# Interface swaps in a minibinder against a carboxymuconolactone decarboxylase-like protein

The surface covered by the binder comprised a helical stretch near the target's N-terminus, where nonpolar side chains lay among lysines, a phenylalanine from a later helix, and the C-terminal loop. The target was a carboxymuconolactone decarboxylase-like domain-containing protein, and the binder a helical minibinder of 93 residues. All structures were computer-generated, and effects on binding were predicted from them rather than measured.

Target sequence: MQARLNYYAIAPDAAKIMMEFEKYIKSTNLDATLLELVKTRASQINGCAFCLDMHTKDARANGETEQRLYALNAWRETDFYTEQERAALALAEAITQISVNPVSDELYHAVRKHFNEKDFVDLVYAINAINSWNRLAITMRAIPGKYQPAKK

Starting binder sequence: NLSRAELREQSLRLIISLVEDDFDADSIYNAAYQHQDDLGIDADILYELLNGTEPSDEERAERVVRSWARREGVDPELAQRLIEAIARYRRRR

Backbone model:
Amino acid sequence: MQARLNYYAIAPDAAKIMMEFEKYIKSTNLDATLLELVKTRASQINGCAFCLDMHTKDARANGETEQRLYALNAWRETDFYTEQERAALALAEAITQISVNPVSDELYHAVRKHFNEKDFVDLVYAINAINSWNRLAITMRAIPGKYQPAKK
Amino acid sequence: NLSRAELREQSLRLIISLVEDDFDADSIYNAAYQHQDDLGIDADILYELLNGTEPSDEERAERVVRSWARREGVDPELAQRLIEAIARYRRRR
């Protein structure tokens, strides 16, 4: 499969704006392990191979286990994740599929038990960011496999 | 439609801008990695240059960037801008 357009090179100002958004998200109090789970889960739902390759590699480099990644699409059937992680995953699924799954009052209140106002808003922004990257990578047929995490 | 050379230049300008604006080294690495076949510079090397802590690392960064720029036909002004951006990046750490 051949990649389409190199969106970083063709529209670098837009790419930088999206990267500023990632810089903001990294500056928040949200846990890096939790963020990689959210990014991976959204990427599974959207079918973004490029983002799956990247975020599973990043998660592993940050100490994530293979089993938590292998079971992630069935997370409800496991006890592998903390209650906070489960809340974030539920929200990530609802927002990623927002056109067919509303973010109900029940879900909102359940998630707010684990995230204060600031962290909840930041989590929504993080979910939006990964969905935006998924859409670019899928549309442009970004080729997975070459990504290497920075040495840590 | 952009030529390969124009895409390389736009990619380089993006990388320089990220360094100048103090993005974390992991974000800069990821952006450079997506372009490294076009840029002709190894993203691992760029990451090492950004994270260097010794005075000799500044000399190495200049040497590496100038050698790459000459090899790839990169605009000397952009090469100089990258050298200066790396030096400032390291000082802000």
């Amino acid at each position: 499969m051949q990649a389409r357009l190199n969106y970083y090179a063709i529209a670098p100002d837009a790419a930088k704006i999206m990267m500023e958004f990632e810089k903001y998200i990294k500056s928040t109090n949200l846990d890096a392990t939790l963020l990689e789970l959210v990014k991976t889960r959204a990427s599974q739902i959207n079918g973004c191979a490029f983002c799956l390759d990247m975020h599973t590699k990043d998660a592993r480099a940050n100490g994530e286990t293979e089993q938590r990644l292998y079971a992630l699409n069935a997370w409800r059937e496991t006890d592998f994740y903390t209650e906070q992680e489960r809340a974030a995953l539920a929200l990530a699924e609802a927002i990623t599929q927002i056109s067919v799954n509303p973010v109900s009052d029940e879900l909102y209140h359940a998630v707010r038990k684990h995230f204060n106002e600031k962290d909840f808003v930041d989590l929504v922004y993080a979910i939006n960011a990964i969905n935006s990257w998924n859409r670019l990578a899928i549309t442009m047929r970004a080729i997975p496999g070459k990504y290497q995490p920075a040495k840590k | 439609n952009l030529s390969r050379a124009e895409l390389r230049e736009q990619s380089l300008r993006l990388i320089i801008s990220l360094v100048e604006d103090d993005f974390d080294a992991d974000s800069i690495y990821n952006a450079a990695y997506q372009h490294q076949d076009d840029l002709g510079i190894d993203a691992d090397i760029l990451y090492e240059l950004l994270n260097g802590t010794e005075p000799s690392d500044e000399e190495r960064a200049e040497r590496v960037v100038r050698s790459w720029a000459r090899r790839e036909g990169v605009d000397p002004e952009l090469a100089q801008r990258l050298i200066e951006a790396i030096a400032r990046y390291r000082r802000r750490r």

A script chose the swaps. Each mutant was made from, and compared with, the best design so far.

## F23K/Q34W

In silico, the affinity of F23K/Q34W fell far below that of the starting design. The binder's loop residue F23 had rested on target M19, E20 and K23, and Q34 in helix 2 on target Y8 and F50. The mutant could not be placed reliably and was dropped. Lost nonpolar packing at position 23 or crowding at 34 may have contributed.

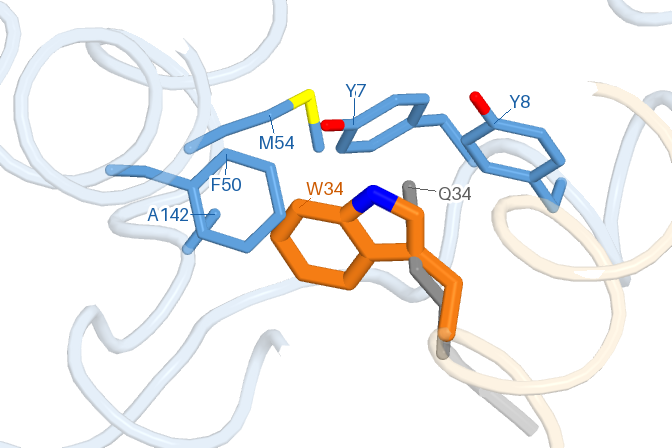
Q34W laid onto the earlier design's pose, with the old side chain gray, the new one orange, and target Y7, Y8, F50, M54 and A142 blue. Only one of the repeated predictions is pictured each time, with dashes for its possible hydrogen bonds; the description keeps to bonds found in a majority of the models.

## Q34M/H35M

Per the model, Q34M/H35M probably boosted affinity by a large margin. In binder helix 2, M34 kept target Y8 and F50, added Y7, and made a backbone hydrogen bond to N6. Binder M35 stayed against target Y8 and A9 without the histidine's hydrogen bond to N6. Flexible, nonpolar methionines plausibly suited this aromatic patch, though their contributions were not separated. Both swaps were carried forward.

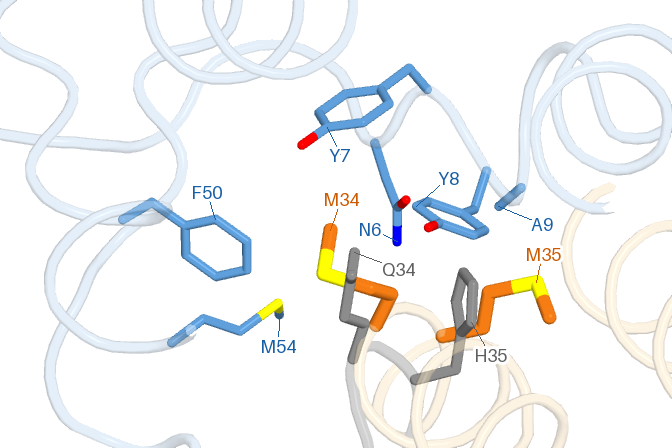
Q34M/H35M with target N6, Y7, Y8, A9, F50 and M54.

## L18Y/N30V

The computed affinity of L18Y/N30V was far lower than that of the best design so far. In binder helix 1, Y18 retained the leucine's contact with target M19, reached K16 and hydrogen-bonded to the A15 backbone. However, binder S17 lost its hydrogen bond to target K16, and binder A31 left target M19, suggesting that the larger ring disturbed its neighbors. In helix 2, valine could not replace the asparagine's hydrogen bond to target Y147. Neither swap was kept.

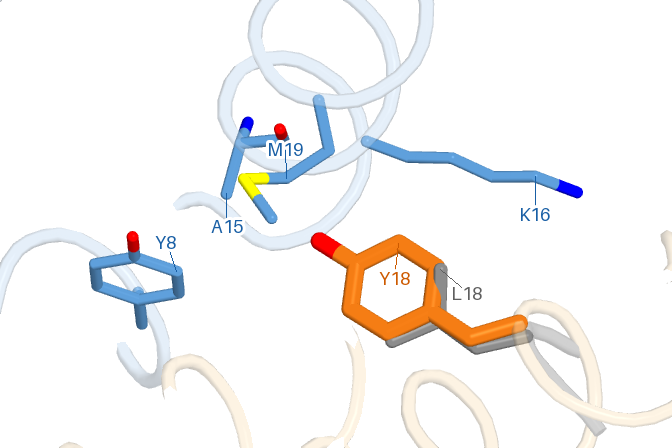
L18Y with target Y8, A15, K16 and M19.

## D21Y/M34R

The D21Y/M34R binder was predicted to grip the target much less tightly. At the end of binder helix 1, tyrosine traded a salt bridge with target K16 for simple packing. Binder R34 still met target Y8 and F50 but lost Y7. Removing an ion pair and putting a charge in the aromatic patch could each have been costly, and the pair was discarded.

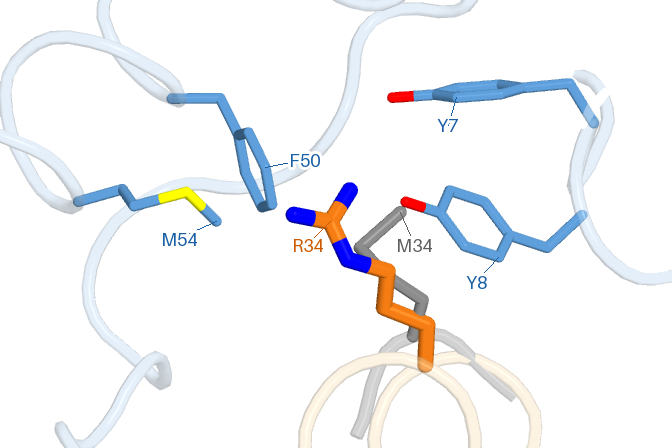
M34R with target Y7, Y8, F50 and M54.

## Y29M/Y47V

Y29M/Y47V left modelled binding about the same and was not adopted. The two binder tyrosines, in helices 2 and 3, had hydrogen-bonded to the target backbone at Q148 and K151, respectively. Binder M29 instead lay against target Y147, while the valine made no lasting contact. Either these bonds to the terminal loop were worth little, or new packing elsewhere on target Y8 and K16 compensated.

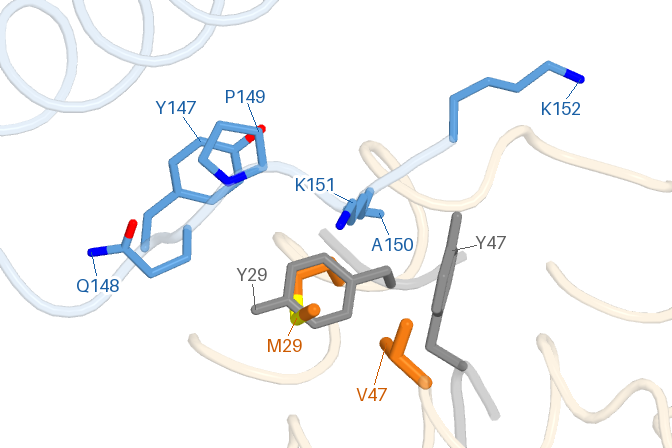
Y29M/Y47V with target Y147 through K152.

## Q10W/Y47A

For Q10W/Y47A, the predicted outcome was a loss of affinity. In binder helix 1, tryptophan touched target I10 and P12 but gave up the glutamine's hydrogen bonds to the A9 and I10 backbone. Binder A47 no longer reached target A150 or K151, and other hydrogen bonds to that loop disappeared. Because shortening binder Y47 had been tolerated in the previous mutant, Q10W was the likelier cause, although it was not isolated. Both were dropped.

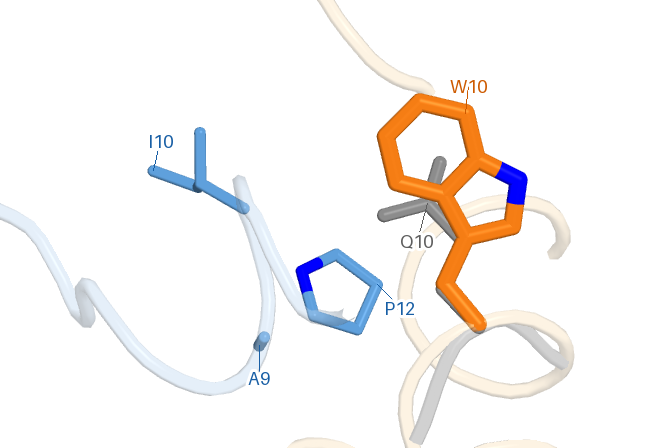
Q10W with target A9, I10 and P12.

## Y29K/M34F

In silico, the affinity of Y29K/M34F was on par with the best design so far, which stayed in place. Binder F34 covered target Y7, Y8 and F50 and also pressed against N6 and A142. Binder K29 lost the tyrosine's hold on target Q148 and A150. The aromatic patch appeared to accept another nonpolar side chain, though a gain and a loss might have cancelled.

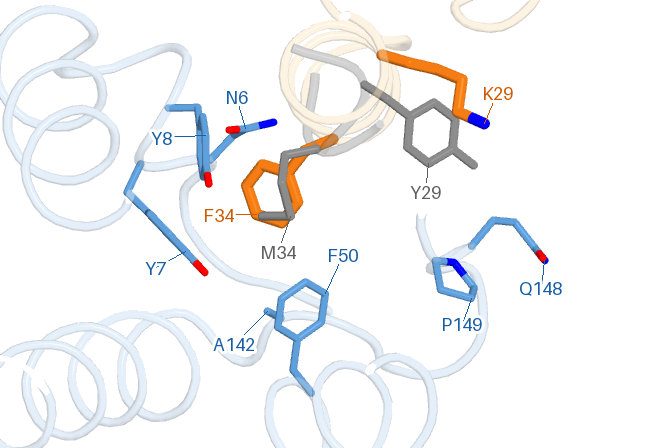
Y29K/M34F with target N6, Y7, Y8, F50, A142, Q148 and P149.

## L12V/Y33F

Per the model, L12V/Y33F probably raised affinity. Position 12 in binder helix 1 had no persistent target contact with either side chain. In helix 2, F33 remained against target K146 and Y147 but lacked the tyrosine's hydrogen bond to the Y147 backbone. The ring thus seemed sufficient, but the contacts did not explain the gain. Both swaps were carried forward.

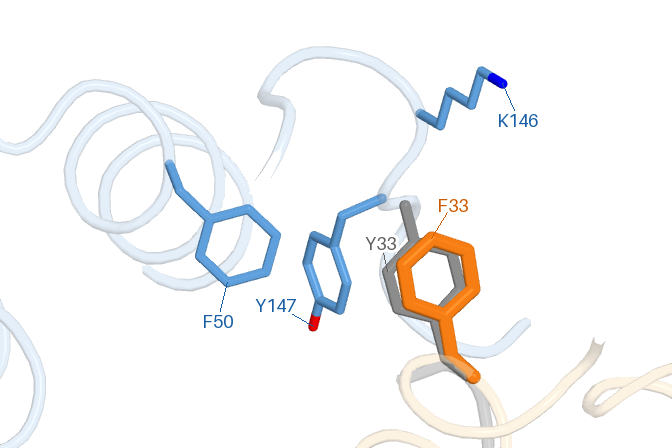
Y33F with target F50, K146 and Y147.

## D24F/F33I

The modelled affinity of D24F/F33I was lower than that of the best design so far. In the binder loop, F24 leaned on target K26 where aspartate had formed a salt bridge, and binder S27 lost its hydrogen bond to the same lysine. The shorter, branched binder I33 only grazed target K146 and Y147. Lost charge pairing, poorer packing or both could have been responsible, and neither swap was retained.

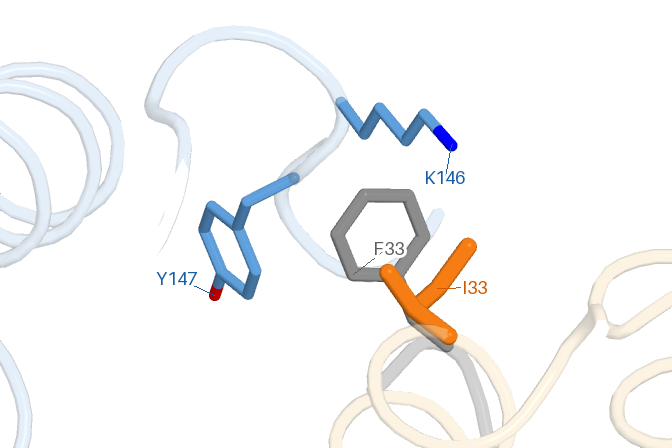
F33I with target K146 and Y147.

## L18R/D21W

The L18R/D21W binder was expected to hold the target far less tightly and was rejected. No dependable bound arrangement emerged, leaving only the old contacts to interpret. In binder helix 1, L18 had covered target M19, and D21 had paired with target K16. Adding a positive charge while removing a negative one probably suited this lysine-bordered nonpolar patch poorly.

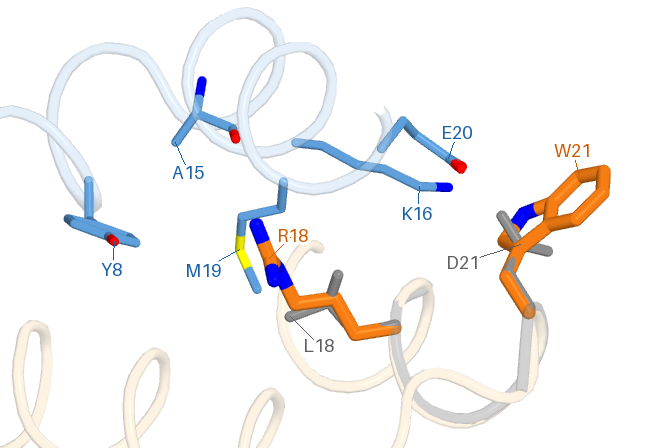
L18R/D21W laid onto the earlier design's pose, with target Y8, A15, K16, M19 and E20.

## Q10N/M35Q

Q10N/M35Q made no clear difference to predicted binding and was not kept. The shorter binder N10 preserved the hydrogen bond to the target A9 backbone and the packing against P12, but not the bond to I10. Binder Q35 touched target Y8 but no longer A9. Both positions kept part of their contacts, which may have been enough.

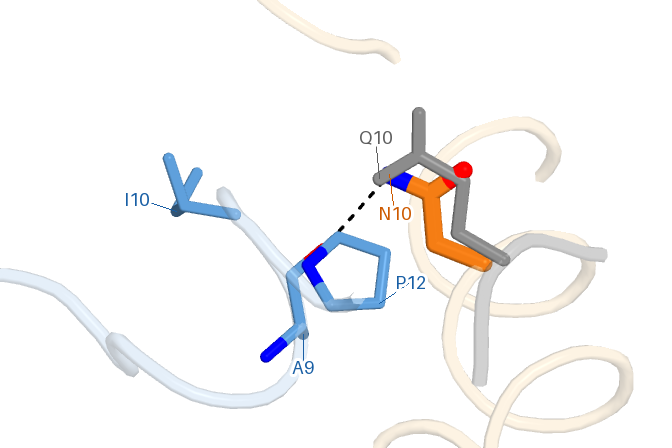
Q10N with target A9, I10 and P12.

## S17E/M34Y

For S17E/M34Y, the prediction was reduced affinity. In binder helix 1, E17 replaced the serine's hydrogen bond to target K16 with a salt bridge, but came close to the like-charged target D13. Binder Y34 sat against target N6, Y7, Y8 and F50 without the backbone hydrogen bond to N6. Charge repulsion or a hydroxyl in the aromatic patch may have outweighed the new ion pair. The mutant was set aside.

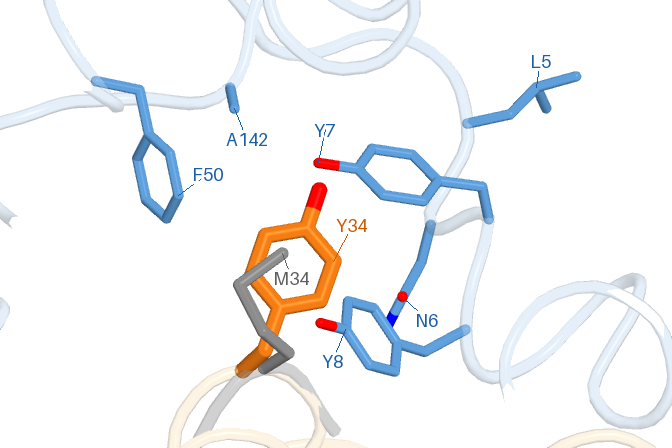
M34Y with target L5, N6, Y7, Y8, F50 and A142.

## D22S/F23V

In silico, the affinity of D22S/F23V declined sharply. In the binder loop, S22 made a backbone hydrogen bond to target K23, which the aspartate had only brushed. Binder F23 had spanned target K16, M19, E20 and K23, whereas valine scarcely reached E20 and K23. Binder A31 also lost target M19. Removal of the large ring was the likelier cause, consistent with the earlier mutant containing F23K, and both swaps were discarded.

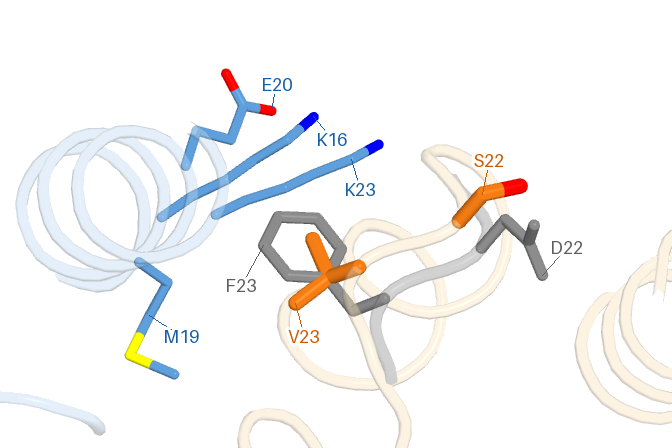
D22S/F23V with target K16, M19, E20 and K23.

## Q10N/Q36E

Per the model, Q10N/Q36E probably increased affinity. Binder N10 again met target P12 and bonded to the A9 backbone, while position 36 in helix 2 had no stable target contact before or after. Binder L2 gained target I10, and binder M35 lost target A9. These contacts did not clearly explain the result, although extra negative charge might have complemented the lysine-rich site. Both swaps were carried forward.

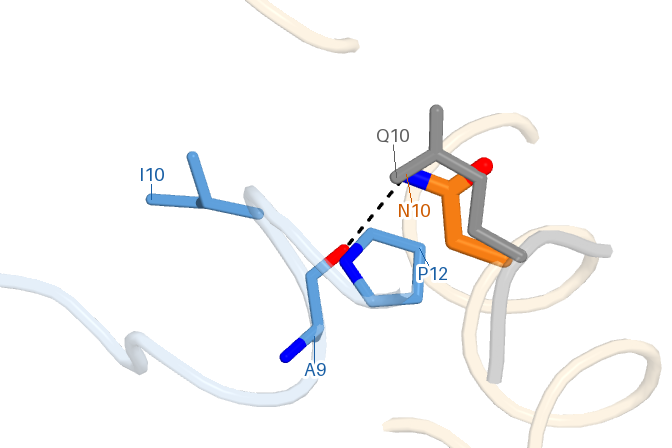
Q10N with target A9, I10 and P12.

## S17Q/Y29A

The computed affinity of S17Q/Y29A was about the same as that of the best design so far. Binder Q17 lay against target K16 without the serine's hydrogen bond, and binder A29 gave up the tyrosine's contacts with target Q148, P149 and A150. Neither set of interactions therefore seemed essential. The swaps were not adopted.

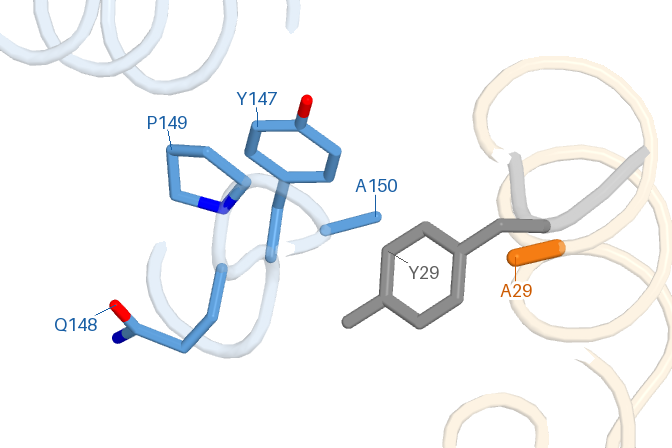
Y29A with target Y147, Q148, P149 and A150.

## Q10N/L12V/Y33F/Q34M/H35M/Q36E

The best design overall combined these six swaps. It was predicted to bind far better than the starting design, and its interface was modelled with confidence.

Final binder sequence: NLSRAELRENSVRLIISLVEDDFDADSIYNAAFMMEDDLGIDADILYELLNGTEPSDEERAERVVRSWARREGVDPELAQRLIEAIARYRRRR

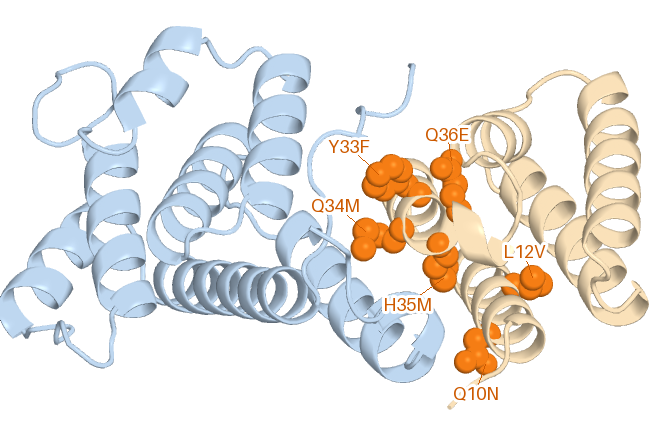
The whole final complex, with the target pale blue, the binder pale orange, and side chains that differ from the start as orange spheres.

## What the predictions favored

Because swaps came in pairs, preferences at single positions remained inferences. The predictions chiefly favored nonpolar cover for two target patches. Around target Y7, Y8 and F50, they favored methionine at binder positions 34 and 35, with phenylalanine apparently tolerated at 34 and glutamine at 35. Around target M19, they favored leucine at binder position 18 and phenylalanine at 23. A further phenylalanine at binder position 33 suited target K146 and Y147.

Among polar contacts, the predictions favored an amide at binder position 10 for the target A9 backbone, and aspartates at 21 and 24 for target K16 and K26. Binder positions 29 and 47 appeared permissive. The predictions argued against shrinking binder residue 23 or 33, removing the aspartate at 21 or 24, placing positive charge at 18, 23 or 34, and introducing tyrosine at 18 or 34 or tryptophan at 10 or 34.